User: How does a nanobody grip a site where greasy side chains lie beside polar and charged groups? The target is the putative O-methyltransferase YrrM from Algoriphagus.

Target: MDSDQTIEVYDLGAGSKKVNSLYRKVADITKYSTSSKKFALLYQFFCLQTPAKTVLELGTCMGITSRYLSLATKGKVYTFEGSENIQNVAIPKHGYTNIDFILGDINKELPLLLEKIQVVDFALIDATHTYEDTIHYFELLLEKVTSTSIIAIGDIYWSKEMNRAWQEIKSHQAVKLSLDFYECGIVFFECPIEKTNYLLAI

Starting nanobody: QWQLVESGGGLVQAGGSLRLSCTASGFDFRSLFSGWYRQTAGNEREWVAFITFSATTVYADSVKGRFTISRDNAKNTVYLQMNSLKPEDTAVYYCATLSIGPEIKLSWGQGTPVTVSS

Folding the sequences together gives this model.
Amino acid sequence: MDSDQTIEVYDLGAGSKKVNSLYRKVADITKYSTSSKKFALLYQFFCLQTPAKTVLELGTCMGITSRYLSLATKGKVYTFEGSENIQNVAIPKHGYTNIDFILGDINKELPLLLEKIQVVDFALIDATHTYEDTIHYFELLLEKVTSTSIIAIGDIYWSKEMNRAWQEIKSHQAVKLSLDFYECGIVFFECPIEKTNYLLAI
Amino acid sequence: QWQLVESGGGLVQAGGSLRLSCTASGFDFRSLFSGWYRQTAGNEREWVAFITFSATTVYADSVKGRFTISRDNAKNTVYLQMNSLKPEDTAVYYCATLSIGPEIKLSWGQGTPVTVSS
Repeated sequence: MDSDQTIEVYDLGAGSKKVNSLYRKVADITKYSTSSKKFALLYQFFCLQTPAKTVLELGTCMGITSRYLSLATKGKVYTFEGSENIQNVAIPKHGYTNIDFILGDINKELPLLLEKIQVVDFALIDATHTYEDTIHYFELLLEKVTSTSIIAIGDIYWSKEMNRAWQEIKSHQAVKLSLDFYECGIVFFECPIEKTNYLLAI
Repeated sequence: QWQLVESGGGLVQAGGSLRLSCTASGFDFRSLFSGWYRQTAGNEREWVAFITFSATTVYADSVKGRFTISRDNAKNTVYLQMNSLKPEDTAVYYCATLSIGPEIKLSWGQGTPVTVSS
């Protein structure tokens, strides 16, 4: 099943210009594009575009995405969950030893982890769904990103708060490219696309 | 109409080779991110090989040294060269491409079956 999506692309070629927002039609995406496995595959796809040595997931939930990320990670996935009951459901039985499950308030636990690591290669923000927490998590992660890092934000149109957070994140000075998949957003800290030659067919 | 078309699958003996192709048809555009996944019946789709904009390649441990991903931007095509095939490589292979053209898309192919007989 196909769906229409709008994607925004920023070209950082000579002179550092934003590429105009590009409309796109997702003609070949299957009807499964909205499933939880679809998003786990999408996050895995972007994780694989990074060095993938240090991967963070803020909001373990049922652990589906954690497992997909662990399969793409060359080092460790650190996944945060505030609920012990939810975390106990998420812990896998299948021997994926590169996932560290961190129980606790992300506002307390994330800074502690960040003191111990040098770089965050990929991070997914998919917890709490408030403006304040989403912005706070993003700002904390920014201290550890590099030009090859990617951050994904889940549920960017879920509420007015989440959409407000998304608009601020995509407009942040450090963000060089943002992709809006409606149900999630992806931001880059160096533009990975070739310059405007791709737009000639328009 | 725009399509992402996989080809090159089929039946092959263990130890043999196949070359899979994933081509965008209907528009001239260039792939930005490309990867291959595979799926067996009753199992989740697993990633196999990826190539980034900078031509960095990554491979799942199960295929390292046997599979090679590459792309030809002039043909809007991504390839997966599969050598020394084993029965456990039997799966439906899917390509995934983030591409830029008249529109920006994350696209999946419909899959191409590969069967490796022992």

Expert: It has to cover nonpolar surface without leaving buried polar groups unpaired. The structures and binding effects here all come from computation, not measurement. Numbering is sequential along each chain, with no antibody scheme.

User: The first trial changes the binder's F to V at position 33 and E to G at position 103. Is this a poorer binder than the start, our incumbent?

Expert: Yes, it is predicted to be far poorer. In CDR1, F33 rests against target F45, Q49, F188 and P192, while E103 in CDR3 has no steady partner. The variant cannot be placed reliably, and neither substitution can be blamed alone.

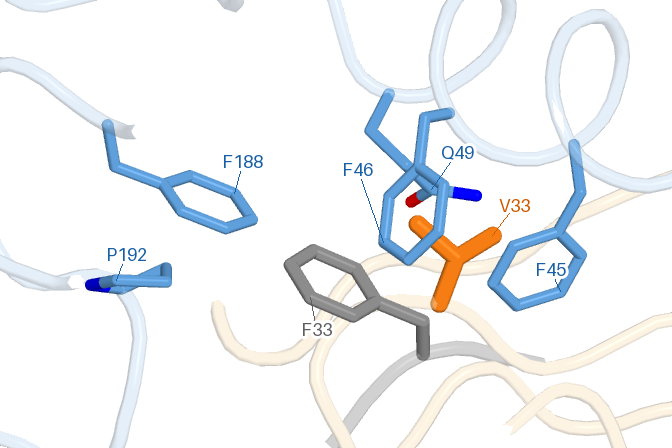
F to V at position 33, overlaid on the incumbent's pose near target F45 and F188, with the old side chain gray, the new orange and target residues blue. In every panel, a dashed line is a polar contact in that particular model; a bond that most other predictions lack is treated as absent in the text.

User: Does E to Y at position 103 improve recognition?

Expert: No, predicted recognition is about the same. The tyrosine only grazes target I7, and a shifted pose brings binder F53 against target Q49.

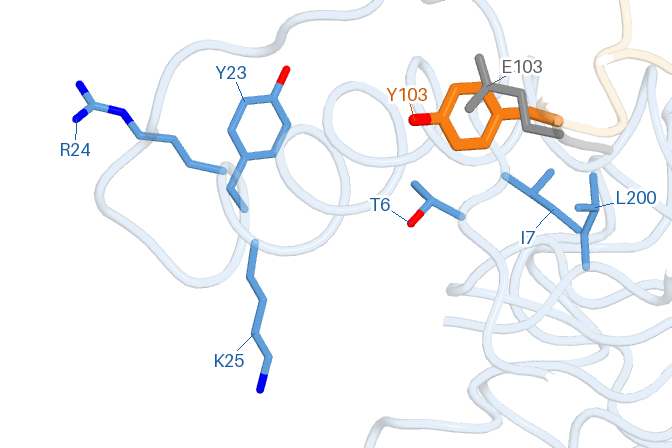
E to Y at position 103, near target I7.

User: Is F to Y at position 33 an upgrade or a downgrade?

Expert: A large predicted downgrade. The pose shifts, but the ring keeps its partners, so the contacts don't explain the loss. The added hydroxyl may be hard to accommodate on so bulky a side chain.

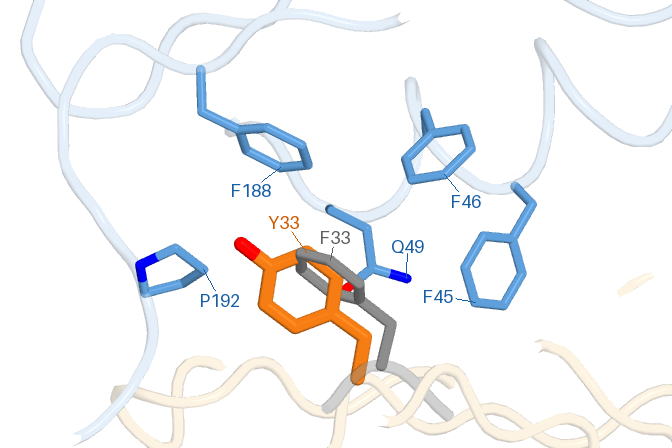
F to Y at position 33, among target F45, Q49, F188 and P192.

User: Explain what T to Y at position 52 with V to W at position 58 does.

Expert: The pair severely impairs modelled binding. In CDR2, T52 contacts target Q49, and V58 brushes target L48 and K74. The variant has no dependable pose; perhaps one or both large rings crowd the interface.

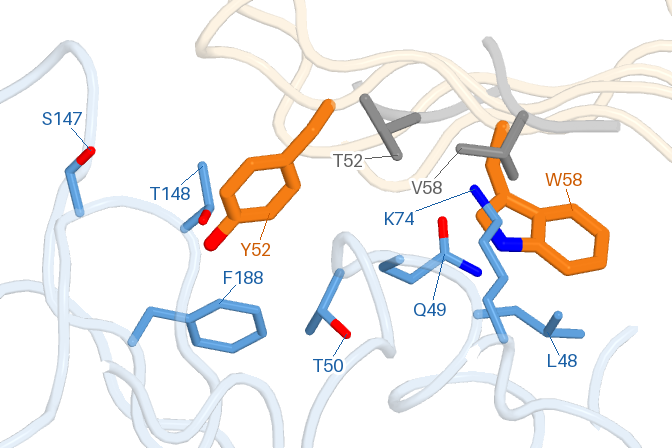
T to Y at position 52 and V to W at position 58, near target L48, Q49 and K74.

User: Is I to A at position 100 an improvement?

Expert: No, predicted binding is neither better nor worse. This CDR3 residue gives up target I193 and Y198 and merely skims I202. As the pose shifts, binder F53 gains contact with target F46 and a backbone hydrogen bond to Q49, possibly offsetting losses here and elsewhere.

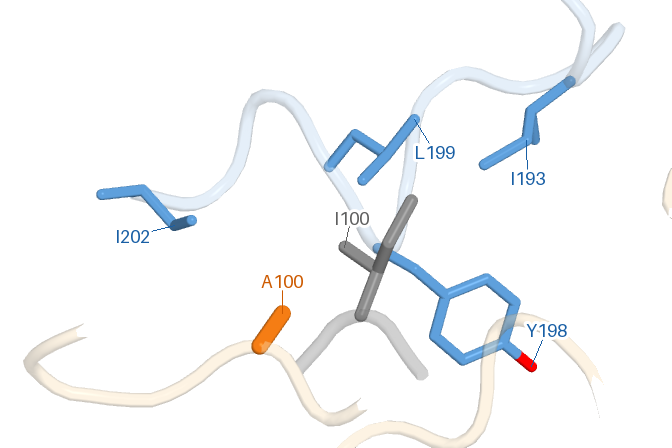
I to A at position 100, near target I193, Y198 and I202.

User: Does S to R at position 54 cost us anything?

Expert: No, it gains predicted binding. The CDR2 serine has no steady partner, whereas arginine, in a shifted pose, forms a salt bridge with target E190. Its reach and positive charge probably explain the gain. This becomes the incumbent.

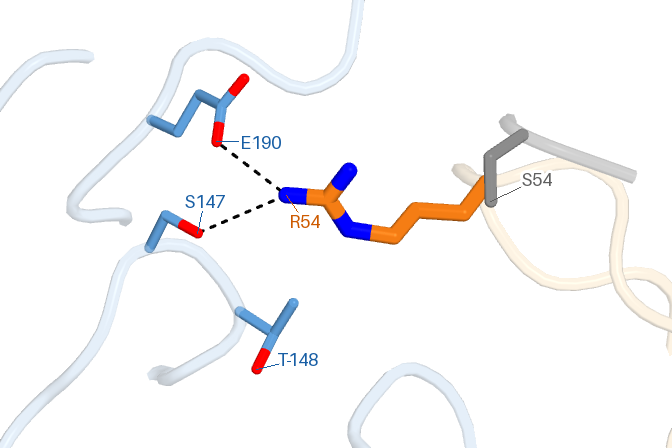
S to R at position 54, near target E190.

User: With R to I at position 30 and R to L at position 54, is the binder poorer?

Expert: Yes, far poorer in the prediction. Position 30 in CDR1 goes from no stable contact to grazing target Y198. Binder L54 meets target T148 but cannot pair with E190. The lost salt bridge plausibly contributes, though this trial doesn't separate the substitutions.

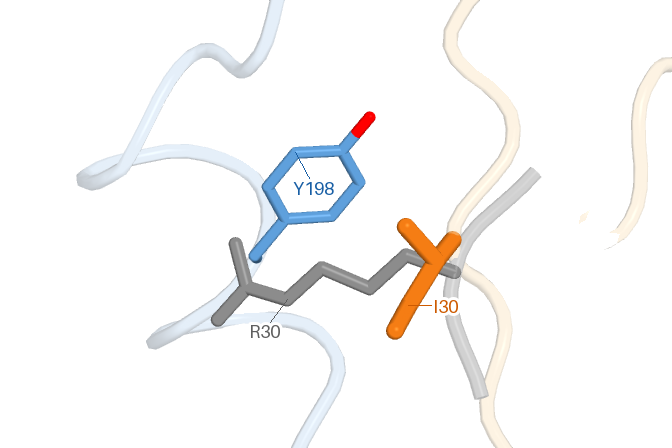
R to I at position 30, near target Y198, with the old binder overlaid on the new pose.

User: Does F to Y at position 50 improve recognition?

Expert: No, predicted recognition worsens. The CDR2 ring stays against target F45 and L48 and adds a hydrogen bond to Q49 as the pose moves. That bond may not repay the cost of stripping water from the hydroxyl.

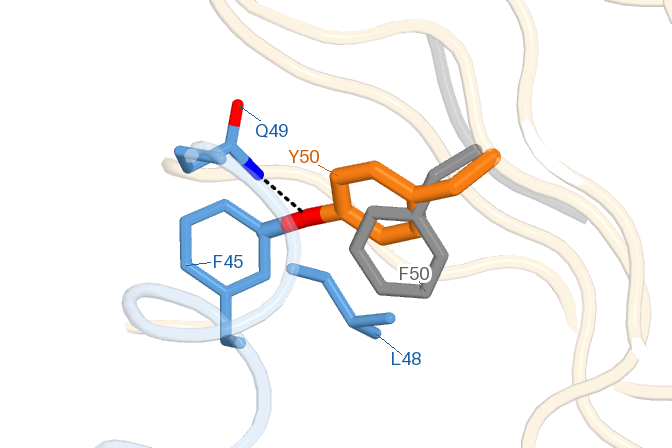
F to Y at position 50, beside target F45, L48 and Q49.

User: Is F to R at position 53 an upgrade or a downgrade?

Expert: A steep downgrade in computed binding. Arginine keeps this CDR2 position's contact with target P192, adding a hydrogen bond to its backbone and a salt bridge with E190. Those gains don't explain the result. Perhaps the spot prefers nonpolar side chains, particularly with the binder's positive R54 next door.

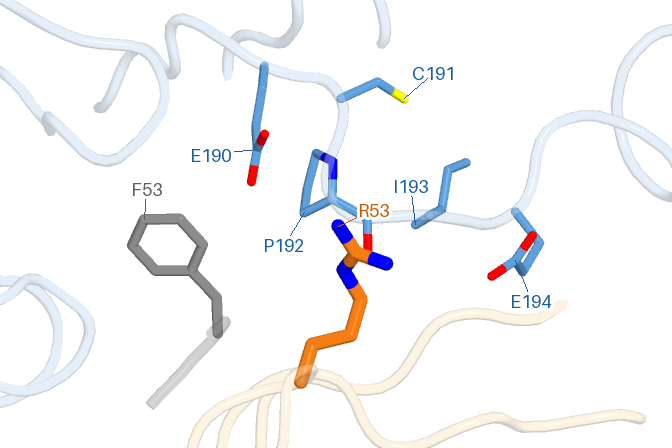
F to R at position 53, near target E190 and P192, with the old binder overlaid on the new pose.

User: Explain what F to S at position 33 does.

Expert: It enhances predicted binding. Serine leaves target F188 and P192, still touches F45, and hydrogen-bonds to Q49. The pose adjusts, and binder F53 picks up target F46 and F188. A small polar residue seems to satisfy Q49 while leaving room for neighbours, a combination neither valine nor tyrosine offers. S33 joins R54 in the incumbent.

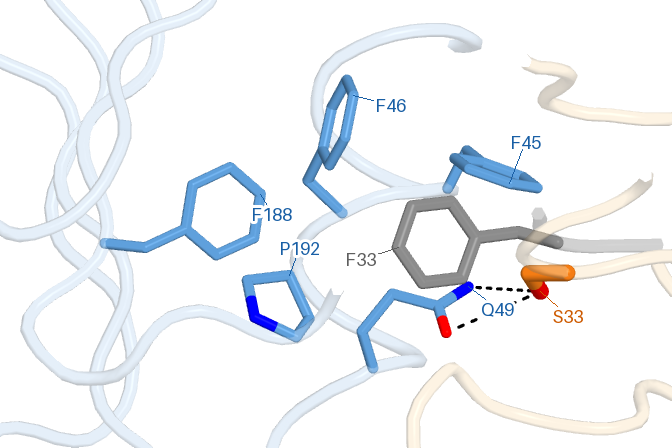
F to S at position 33, near target F45, Q49 and F188.

User: Is L to R at position 106 an improvement?

Expert: No, a large predicted regression. In CDR3, L106 lies against target L42 and F45. Arginine yields no trustworthy pose, probably because charge suits that greasy patch poorly.

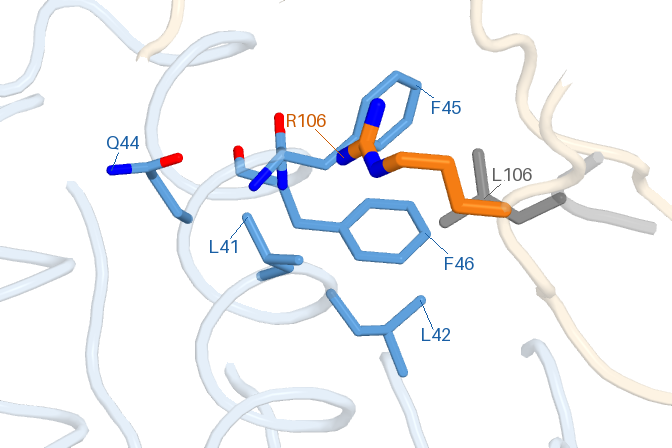
L to R at position 106, overlaid on the incumbent's pose near target L42 and F45.

User: Does F to L at position 53 with V to K at position 58 cost us anything?

Expert: No, modelled binding gains. Leucine gives up target F45, F46 and F188 but keeps P192 and the backbone hydrogen bond to Q49. Where valine scarcely reaches the target, lysine lies along L48 and hydrogen-bonds to the backbone of L48 and T50. The shifted pose also brings binder A96 to target F45 and binder I104 to target L177. Both substitutions enter the incumbent, their separate shares unresolved.

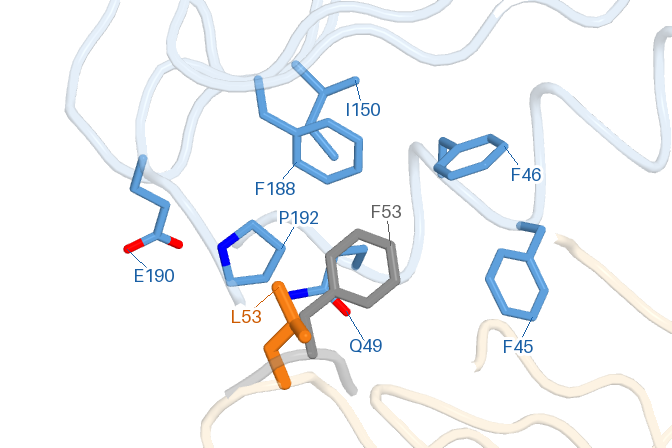
F to L at position 53, near target F45, Q49 and P192.

User: Does S to M at position 33 with T to Y at position 52 make a poorer binder?

Expert: Yes, a much poorer one is predicted. Methionine covers target F45, Q49, F188 and P192 but forfeits serine's hydrogen bond. Tyrosine keeps threonine's contact with target Q49 and bonds to the L48 backbone, while binder F50 and L53 lose hold of Q49. Disruption around that glutamine is a plausible cause, attributable to either substitution or both.

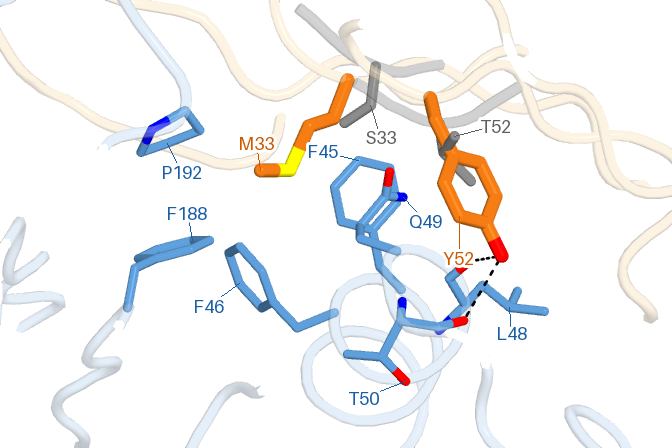
S to M at position 33 and T to Y at position 52, near target F45, L48 and Q49.

User: Does L to Y at position 98 improve recognition?

Expert: No, predicted recognition worsens sharply. In CDR3, L98 nestles against target F45 and F46. No reliable pose emerges with tyrosine, which may be too large or polar there.

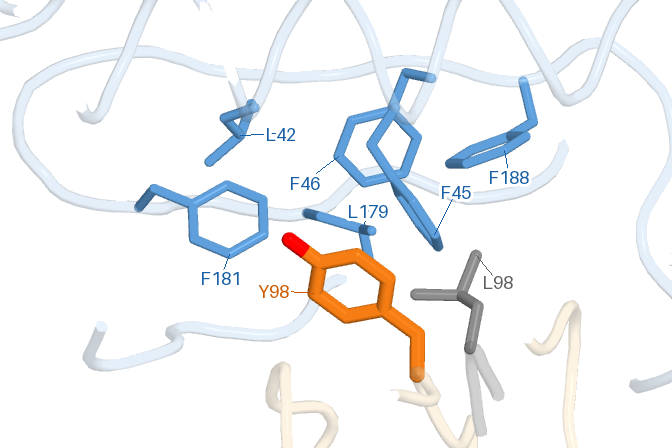
L to Y at position 98, near target F45 and F46.

User: Is K to M at position 58 an upgrade or a downgrade?

Expert: A predicted downgrade. Methionine still touches target L48 but loses the hydrogen bonds to the L48 and T50 backbone. Since the side chains are similarly long and flexible, lysine's charged tip probably makes the difference.

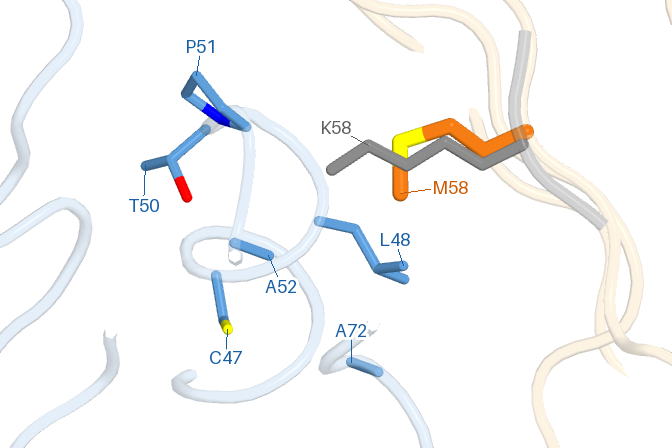
K to M at position 58, near target L48 and T50.

User: Which design is best overall?

Expert: The incumbent carrying S33, L53, R54 and K58. It is predicted to bind far better than the start, with a confidently modelled interface.

Final nanobody: QWQLVESGGGLVQAGGSLRLSCTASGFDFRSLSSGWYRQTAGNEREWVAFITLRATTKYADSVKGRFTISRDNAKNTVYLQMNSLKPEDTAVYYCATLSIGPEIKLSWGQGTPVTVSS

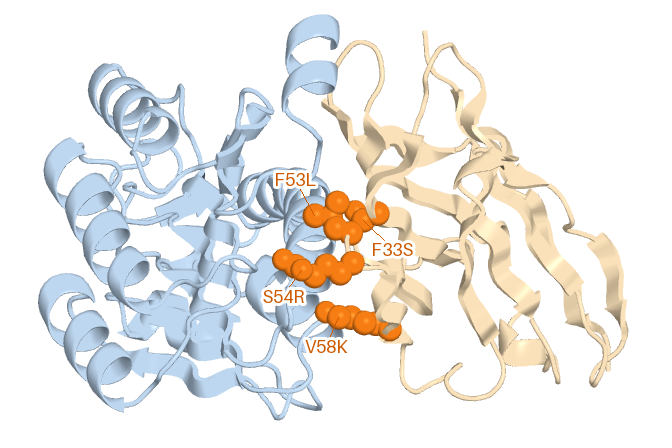
The final complex, with the target pale blue, the binder pale orange and side chains that differ from the start as orange spheres.

User: What does this target want from a binder?

Expert: The predictions favor nonpolar cover for target L42, F45, F46 and L48, supplied by binder F50, L98 and L106. The binder's framework extends that cover, with Y37 and W108 on target L41 and W47 on target L48, though no trial tests these positions.

Around this core, they favor well-placed polar partners: small S33 and the backbone of nonpolar L53 for target Q49, positive R54 for target E190, and K58 for the target backbone at L48 and T50. Binder positions 100 and 103 appear more forgiving.

They disfavor arginine at binder positions 53 and 106, tyrosine at 33, 50 and 98, and possibly bulk at 52, which is only tried alongside other substitutions. An extra hydrogen bond or salt bridge is not enough by itself; it appears to help only when the side chain also suits its surroundings.